Substitutions in a nanobody against the GntR-family regulator YhcF

Target, YhcF from Actinomycetes: MITVHPNSGIPPYEQIRRQLQELIHTGQLLHGTRLPTVRRLAADLGLASNTVARAYRELESDGIVETRGRAGTIVAFSNDQARSDVEMAAADFAALTRRLGVQPTHAIQMVEIALREATA

Starting nanobody: QVKLQESGGGLVQPGGSLRLSCASSVPVSSLHSVGWYRQAPGKQRELVAGIFSGGRIEYADSVKGRFTISRDDAKNTVFLQMNSLTTEDTAVYYCNAWGVVDGELEAYWGQGTQVTVSS

Structure prediction before any mutation:
Amino acid sequence: MITVHPNSGIPPYEQIRRQLQELIHTGQLLHGTRLPTVRRLAADLGLASNTVARAYRELESDGIVETRGRAGTIVAFSNDQARSDVEMAAADFAALTRRLGVQPTHAIQMVEIALREATA
Amino acid sequence: QVKLQESGGGLVQPGGSLRLSCASSVPVSSLHSVGWYRQAPGKQRELVAGIFSGGRIEYADSVKGRFTISRDDAKNTVFLQMNSLTTEDTAVYYCNAWGVVDGELEAYWGQGTQVTVSS
Repeated sequence: MITVHPNSGIPPYEQIRRQLQELIHTGQLLHGTRLPTVRRLAADLGLASNTVARAYRELESDGIVETRGRAGTIVAFSNDQARSDVEMAAADFAALTRRLGVQPTHAIQMVEIALREATA
Repeated sequence: QVKLQESGGGLVQPGGSLRLSCASSVPVSSLHSVGWYRQAPGKQRELVAGIFSGGRIEYADSVKGRFTISRDDAKNTVFLQMNSLTTEDTAVYYCNAWGVVDGELEAYWGQGTQVTVSS
């Protein structure tokens, strides 16, 4: 999904920034998805942590991602109104299940059943 | 946790062929990308071939025309067909996948399979 080519003439942080931005803007990474920690992504790519940290800071400066404390770095952008509405409905459902004490695994099963019944 | 298990490595003479397999503990269709990396002694790990979002396939220049990546969604398996092997292809080959599990984007790696090309 994310690859860095050291001989491309483009700095590694810019390669990471461009690839993540493209994945988010094309809807391949959904609003609310948590990105890997800076340390983990740097290890997976064989890069220094500062390189990944810079890419994340630039994405945050552009409003593409945001930092939410212990939740880490989260995809903040959505360019699909219908998808944004579905994401909001899912958040509302999650809040409802917490309020009513529905176990997460049971809630997931309810959604699976509902999706199968709604096939058109 | 996505678990990946490689098989199909071994010893082969130059000009020979091998087919690597990577079994996934989850549907391959649920992964955002799958691919193969390799690491020769004293070298950094490098991308060999990948299947990315939208079905886009990428190969390292050194393997284009000789290697073919494919996947079988029914078997939850990714393959690397390696033809016309040379000693430069000797390495440990790792299966890699990227996916969102429980709302978290992560990379997953197999333990690797040795490919040795020797006369």

The site combined the target's N-terminal residues, Met1 to His5, with a stretch from Gln28 to Pro36 and a helix bearing Arg40, Leu41 and Asp44. The nanobody's CDR1 and CDR2 faced the N-terminus and Gln28, while CDR3 ran alongside target Arg34 and reached the helix. Both chains are numbered sequentially, without an antibody numbering scheme. All structures and binding outcomes here were computed, and none was measured. The best design so far, initially the starting nanobody, served as the template for each round.

Round 1 tested S33P+G103A, and predicted affinity fell sharply relative to the template. In CDR1, Ser33 had rested against target Met1 and hydrogen-bonded to its backbone. In CDR3, Gly103 had paired backbone to backbone with target Arg34. The variant could not be placed reliably. Proline removes hydrogen-bond donors and alanine restricts the turns open to glycine, so either could have been responsible.

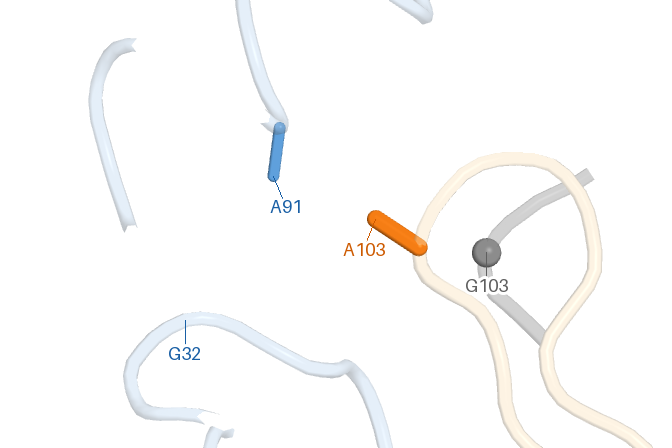
G103A with target Gly32 and Ala91, showing the old side chain in gray, the new one in orange and target residues in blue. Dashes in these pictures mark polar contacts in a single prediction; some don't hold up in repeat predictions, and the text doesn't count them.

In round 2, variant F52A behaved as a weaker binder in the prediction. Phe52 of CDR2 had lain against target Met1 and Thr3, whereas alanine only grazed Met1. Binder His32 and Leu105 also lost contact with Met1, suggesting that in this template the ring supported a cluster around the methionine.

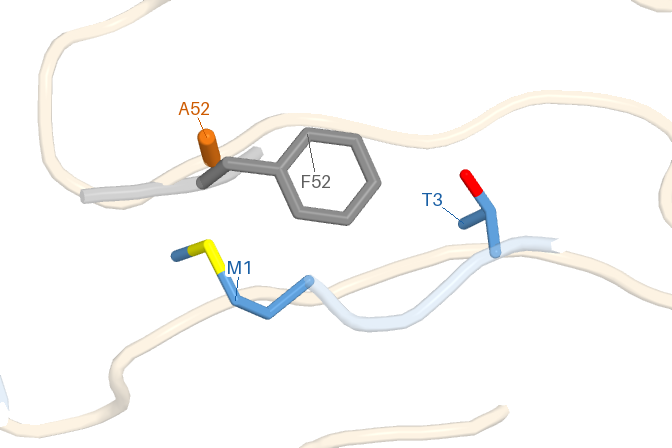
F52A with target Met1 and Thr3.

Carrying W98L in round 3, the binder was predicted to bind far worse than the template. Trp98 of CDR3 had spanned target Met1, Ile2 and Leu41, linking the N-terminus to the helix. With leucine, no dependable pose emerged. The smaller side chain probably could not cover the same hydrophobic surface.

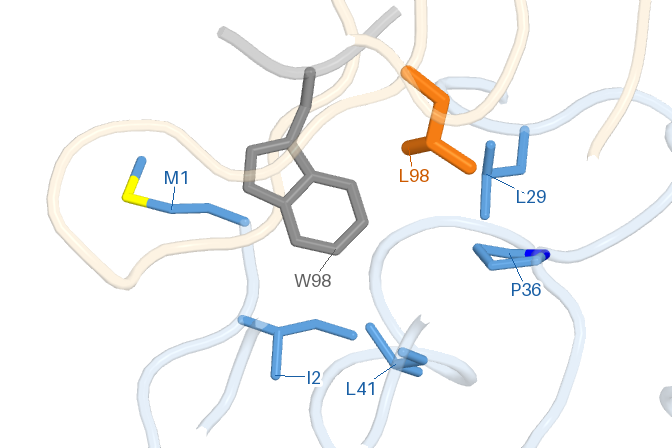
W98L with target Met1, Ile2, Leu29, Pro36 and Leu41.

With H32I+E104Q in round 4, modelled binding was improved over the template. His32 of CDR1 had contacted target Met1 and hydrogen-bonded to the Gln28 backbone, while isoleucine sat lightly against target Leu23, Gln28 and Leu29. In CDR3, Gln104 gave up the salt bridge of Glu104 to target Arg34, but kept the packing and hydrogen-bonded to that arginine and to the backbone of Arg34 and Leu35. An amide can donate as well as accept, which may suit exposed backbone, although neither substitution was tested alone. Elsewhere, binder Tyr37 gained contact with target Met1, binder Leu105 lost it, and binder Glu106 came near the like charge of target Asp44. This variant became the template.

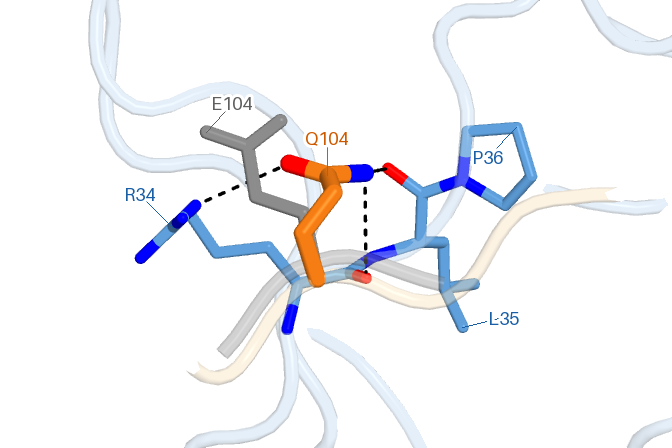
E104Q with target Arg34, Leu35 and Pro36.

Following L105E+A107I in round 5, computed affinity decreased steeply. Leu105 of CDR3 had nestled among target Leu29, Leu35 and Pro36 while its backbone paired with Arg34, and binder Ala107 had lain against target Asp44. The model found no convincing arrangement for the variant. A carboxylate in a hydrophobic patch was a likely cost, though isoleucine might also have crowded the helix.

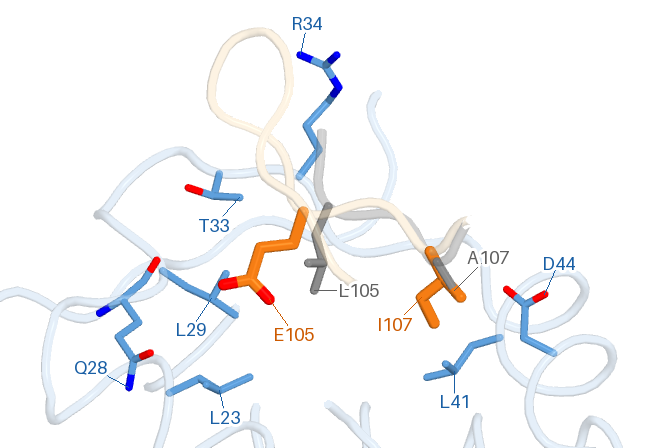
L105E+A107I laid onto the template's pose, with target residues including Leu29, Arg34, Leu41 and Asp44.

In round 6, variant D102E behaved as a binder about equivalent to the template in the model. Both residues at this CDR3 position hydrogen-bonded to target Arg34 through their own backbone, so the extra methylene presumably had little to affect. The template kept Asp102.

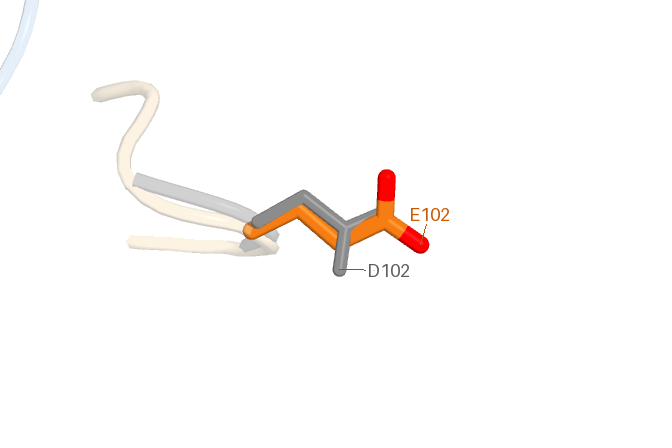
D102E, with no target residue close enough to be drawn.

Carrying S53R in round 7, the binder was expected to bind much like the template. Ser53 of CDR2 had hydrogen-bonded to target Gln28, which arginine merely brushed. Contact with target Met1 passed from binder Tyr37 to Leu47, both in the framework. The serine's hydrogen bond appeared dispensable, but the substitution was not carried forward.

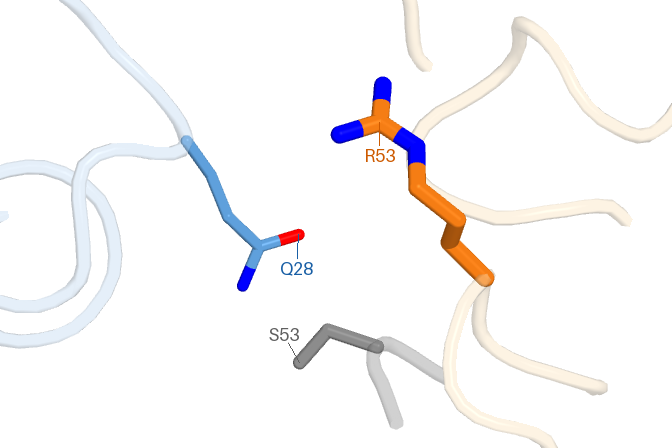
S53R with target Gln28, the old binder laid onto the new pose.

With G35S+A107G in round 8, predicted binding was impaired. Gly35 of CDR1 had been in marginal contact with target Met1, and serine held no consistent contact. Binder Gly107 only skimmed target Arg40 and Asp44, where alanine had fitted against Asp44. Binder Tyr37 also left Met1. The missing methyl and a more flexible CDR3 could explain the decline, but the serine's share was unresolved.

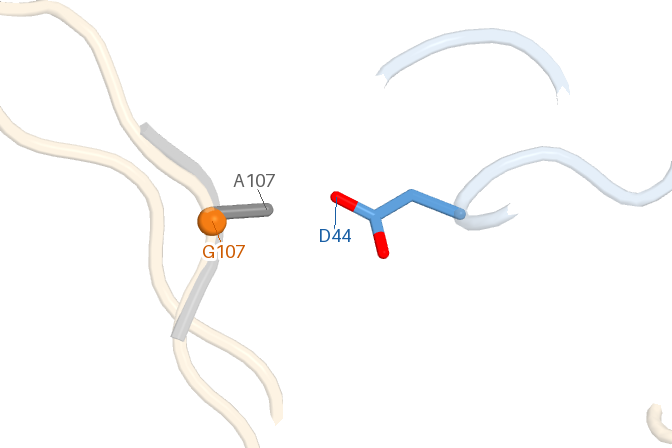
A107G with target Asp44.

After I32Y+E106Y in round 9, modelled affinity dropped greatly, and the nanobody adopted a different pose. Binder Ile32 had been near target Leu23, Gln28 and Leu29, but Tyr32 lay against Pro36, Arg40, Leu41 and Asp44, hydrogen-bonding to the last. Binder position 106 exchanged its salt bridge with target Arg40, and its closeness to Asp44, for contact with Met1. The two rings had effectively swapped sides of the site, perhaps because one or both fitted poorly in the original orientation.

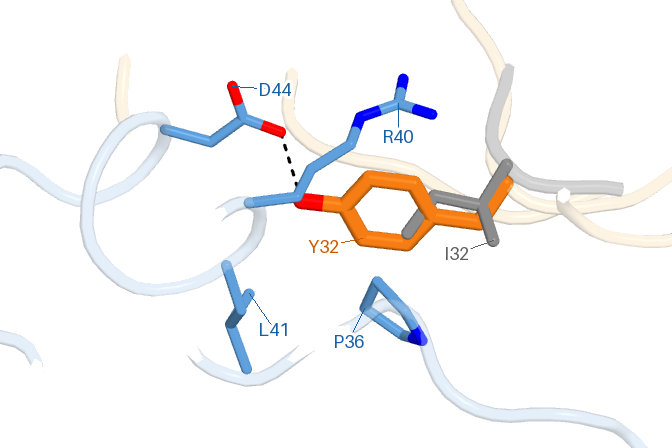
I32Y with target Pro36, Arg40, Leu41 and Asp44, the old binder laid onto the new pose.

In round 10, variant S33I+S53T behaved as a compromised binder in the prediction. The two binder serines had hydrogen-bonded to the target's Met1 backbone and Gln28, respectively, and neither branched replacement stayed in touch with the target. Binder Trp98 gained contact with target Asp44 and binder Glu106 moved away from it, while Tyr37 lost target Met1. Since round 7 had tolerated losing the Gln28 bond, position 33 was the likelier cause, though this was not isolated.

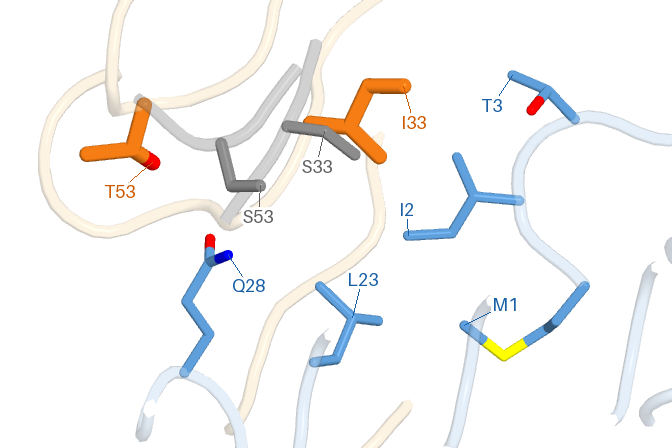
S33I+S53T with target Met1, Ile2, Thr3, Leu23 and Gln28.

Carrying V100Y in round 11, the binder was computed to bind much worse than the template. Val100 of CDR3 had sat against target Thr33, and the tyrosine variant had no well-defined placement. A spot that suited a compact, branched side chain may have lacked room for a ring.

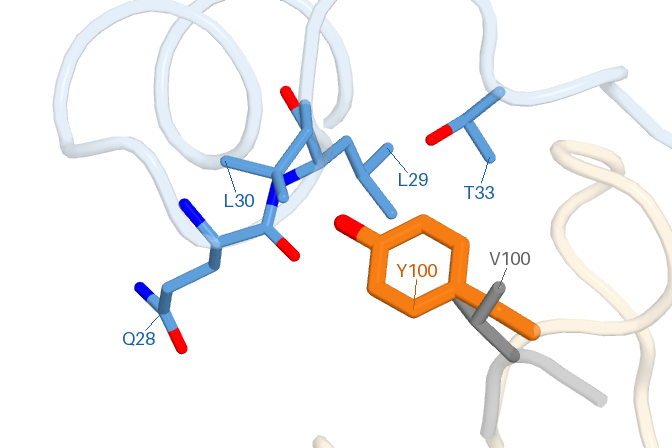
V100Y laid onto the template's pose, with target Gln28, Leu29, Leu30 and Thr33.

With L105K in round 12, expected binding was severely impaired. The leucine's fit among target Leu29, Leu35 and Pro36 gave way to an uncertain pose. This single substitution showed that position 105 mattered in itself. Together with round 5, it suggested that the patch disfavored a charge of either sign.

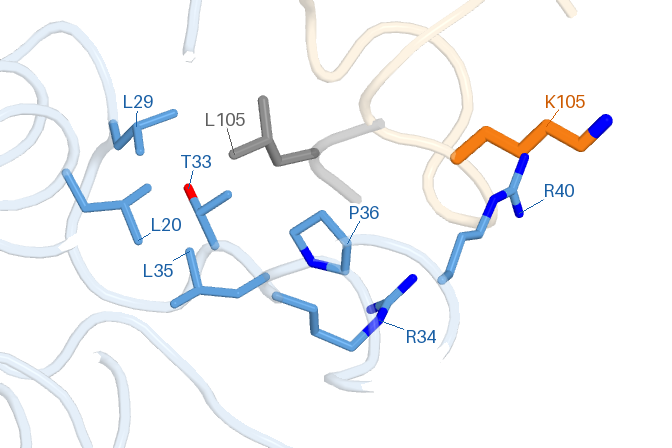
L105K laid onto the template's pose, with target residues including Leu20, Leu29, Leu35 and Pro36.

Following Q104E+E106D in round 13, predicted affinity decreased. Binder Glu104 restored the salt bridge to target Arg34 but lost the glutamine's hydrogen bonds to the Arg34 and Leu35 backbone. Binder Asp106 kept the salt bridge to target Arg40 and was no longer close to Asp44. Charge pairing thus looked better without helping. This agreed with round 4 in pointing to the amide at 104, although the shorter acid at 106 could have contributed.

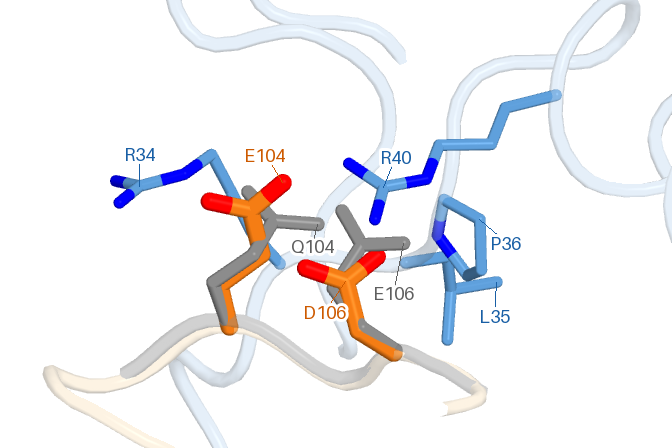
Q104E+E106D with target Arg34, Leu35, Pro36 and Arg40.

In round 14, variant S53D behaved as a badly compromised binder in the model. The pose shifted, and in place of the serine's bond to target Gln28, Asp53 contacted target Pro36, hydrogen-bonded to the Thr37 backbone and formed a salt bridge with Arg40. Binder Ser33 and Tyr37 lost their hydrogen bond and packing, respectively, with target Met1, and framework Arg45 lost its bond to the target's Asp44 backbone. Given that arginine had been tolerated here, the negative charge may have drawn CDR2 toward Arg40 at the expense of the wider interface.

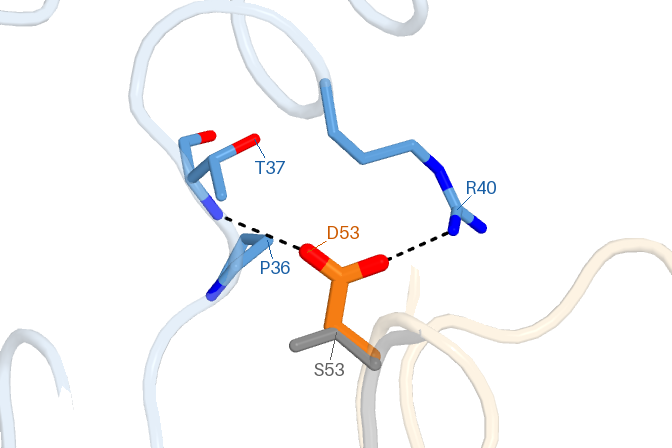
S53D with target Pro36, Thr37 and Arg40, the old binder laid onto the new pose.

Carrying F52A in round 15, the binder was predicted to bind better than the template. Phe52 had by then contacted only target Met1, which alanine again just grazed. This time, binder Ile32 settled against target Leu23, and Glu58 of CDR2 met target Met1 and hydrogen-bonded to Thr3. Binder Tyr37 and Trp98 lost contact with Met1, and Ser33 lost its hydrogen bond there. The only difference from round 2 was the H32I+E104Q background, in which removing the ring apparently let the target's N-terminus find another fit. This variant became the template.

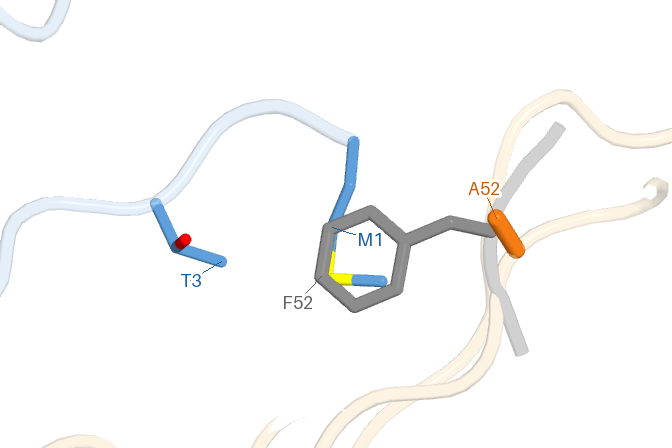
F52A with target Met1 and Thr3.

With I32M in round 16, computed binding was strongly impaired. Binder Ile32 had rested on target Leu23, whereas the methionine variant could not be positioned with any certainty. Both residues are hydrophobic, so the shorter, branched shape may have mattered, but the contacts did not explain so large a change.

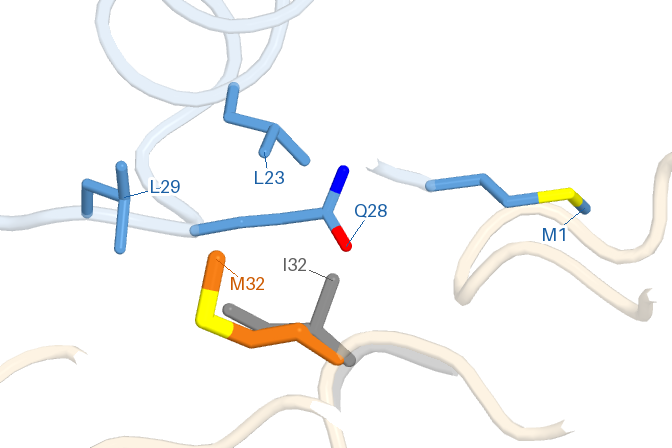
I32M laid onto the template's pose, with target Met1, Leu23, Gln28 and Leu29.

After A52S+L105W in round 17, modelled affinity decreased greatly. Binder Ser52 lost the alanine's faint contact with target Met1. Binder Trp105 kept the leucine's contacts with target Ile2, Leu29, Leu35 and Pro36, retained the backbone bond to Arg34, and also reached Leu20. However, the binder lost the packing of Ile32 on target Leu23, Glu58 on Met1 and Trp98 on Ile2. The larger ring may have displaced its neighbors, though the serine could not be excluded.

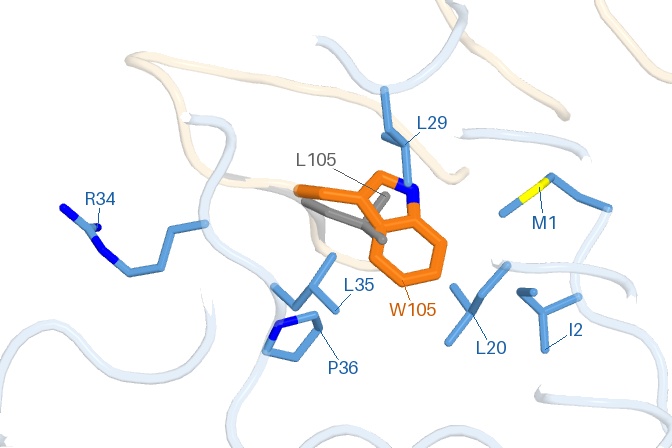
L105W with target residues including Ile2, Leu20, Leu29, Leu35 and Pro36.

The best design overall came from round 15 and carried H32I+F52A+E104Q. It had a confidently modelled interface and was predicted to bind far better than the starting nanobody.

Final nanobody: QVKLQESGGGLVQPGGSLRLSCASSVPVSSLISVGWYRQAPGKQRELVAGIASGGRIEYADSVKGRFTISRDDAKNTVFLQMNSLTTEDTAVYYCNAWGVVDGQLEAYWGQGTQVTVSS

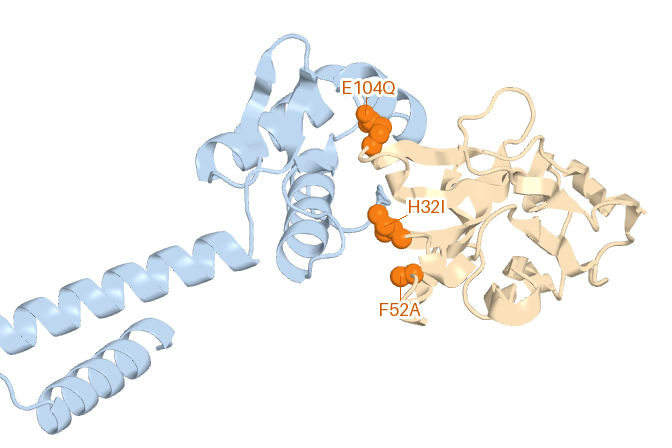
The whole final complex, with the target pale blue, the binder pale orange and side chains that differ from the start as orange spheres.

For this target, the predictions favored a hydrophobic CDR3 core: a broad aromatic at Trp98 against target Ile2, Leu41 and Asp44, a medium aliphatic at Leu105 against Ile2, Leu29, Leu35 and Pro36, and a compact Val100 against Thr33. Beside it, the backbones of binder Gly103 and Leu105 paired with target Arg34, and the neutral Gln104 bonded to the Arg34 and Leu35 backbone. A small Ala107 and framework Arg45 and Trp109 met the target helix around Asp44. On the other side, the favored arrangement put a branched Ile32 on target Leu23, a small Ser33 on Met1, and Glu58 within hydrogen-bonding reach of Thr3 and His5. Alanine at 52 was preferred only with H32I+E104Q present.

The predictions disfavored leucine at binder position 98, tyrosine at 100, methionine at 32, aspartate at 53 and lysine at 105, with glutamate and tryptophan at 105 also suspect from paired substitutions. Glutamate at 102 and arginine at 53 were tolerated. Variants that gained a salt bridge to target Arg34 or Arg40 while giving up backbone hydrogen bonds fared worse, so the predictions favored close fit and backbone pairing over added charge.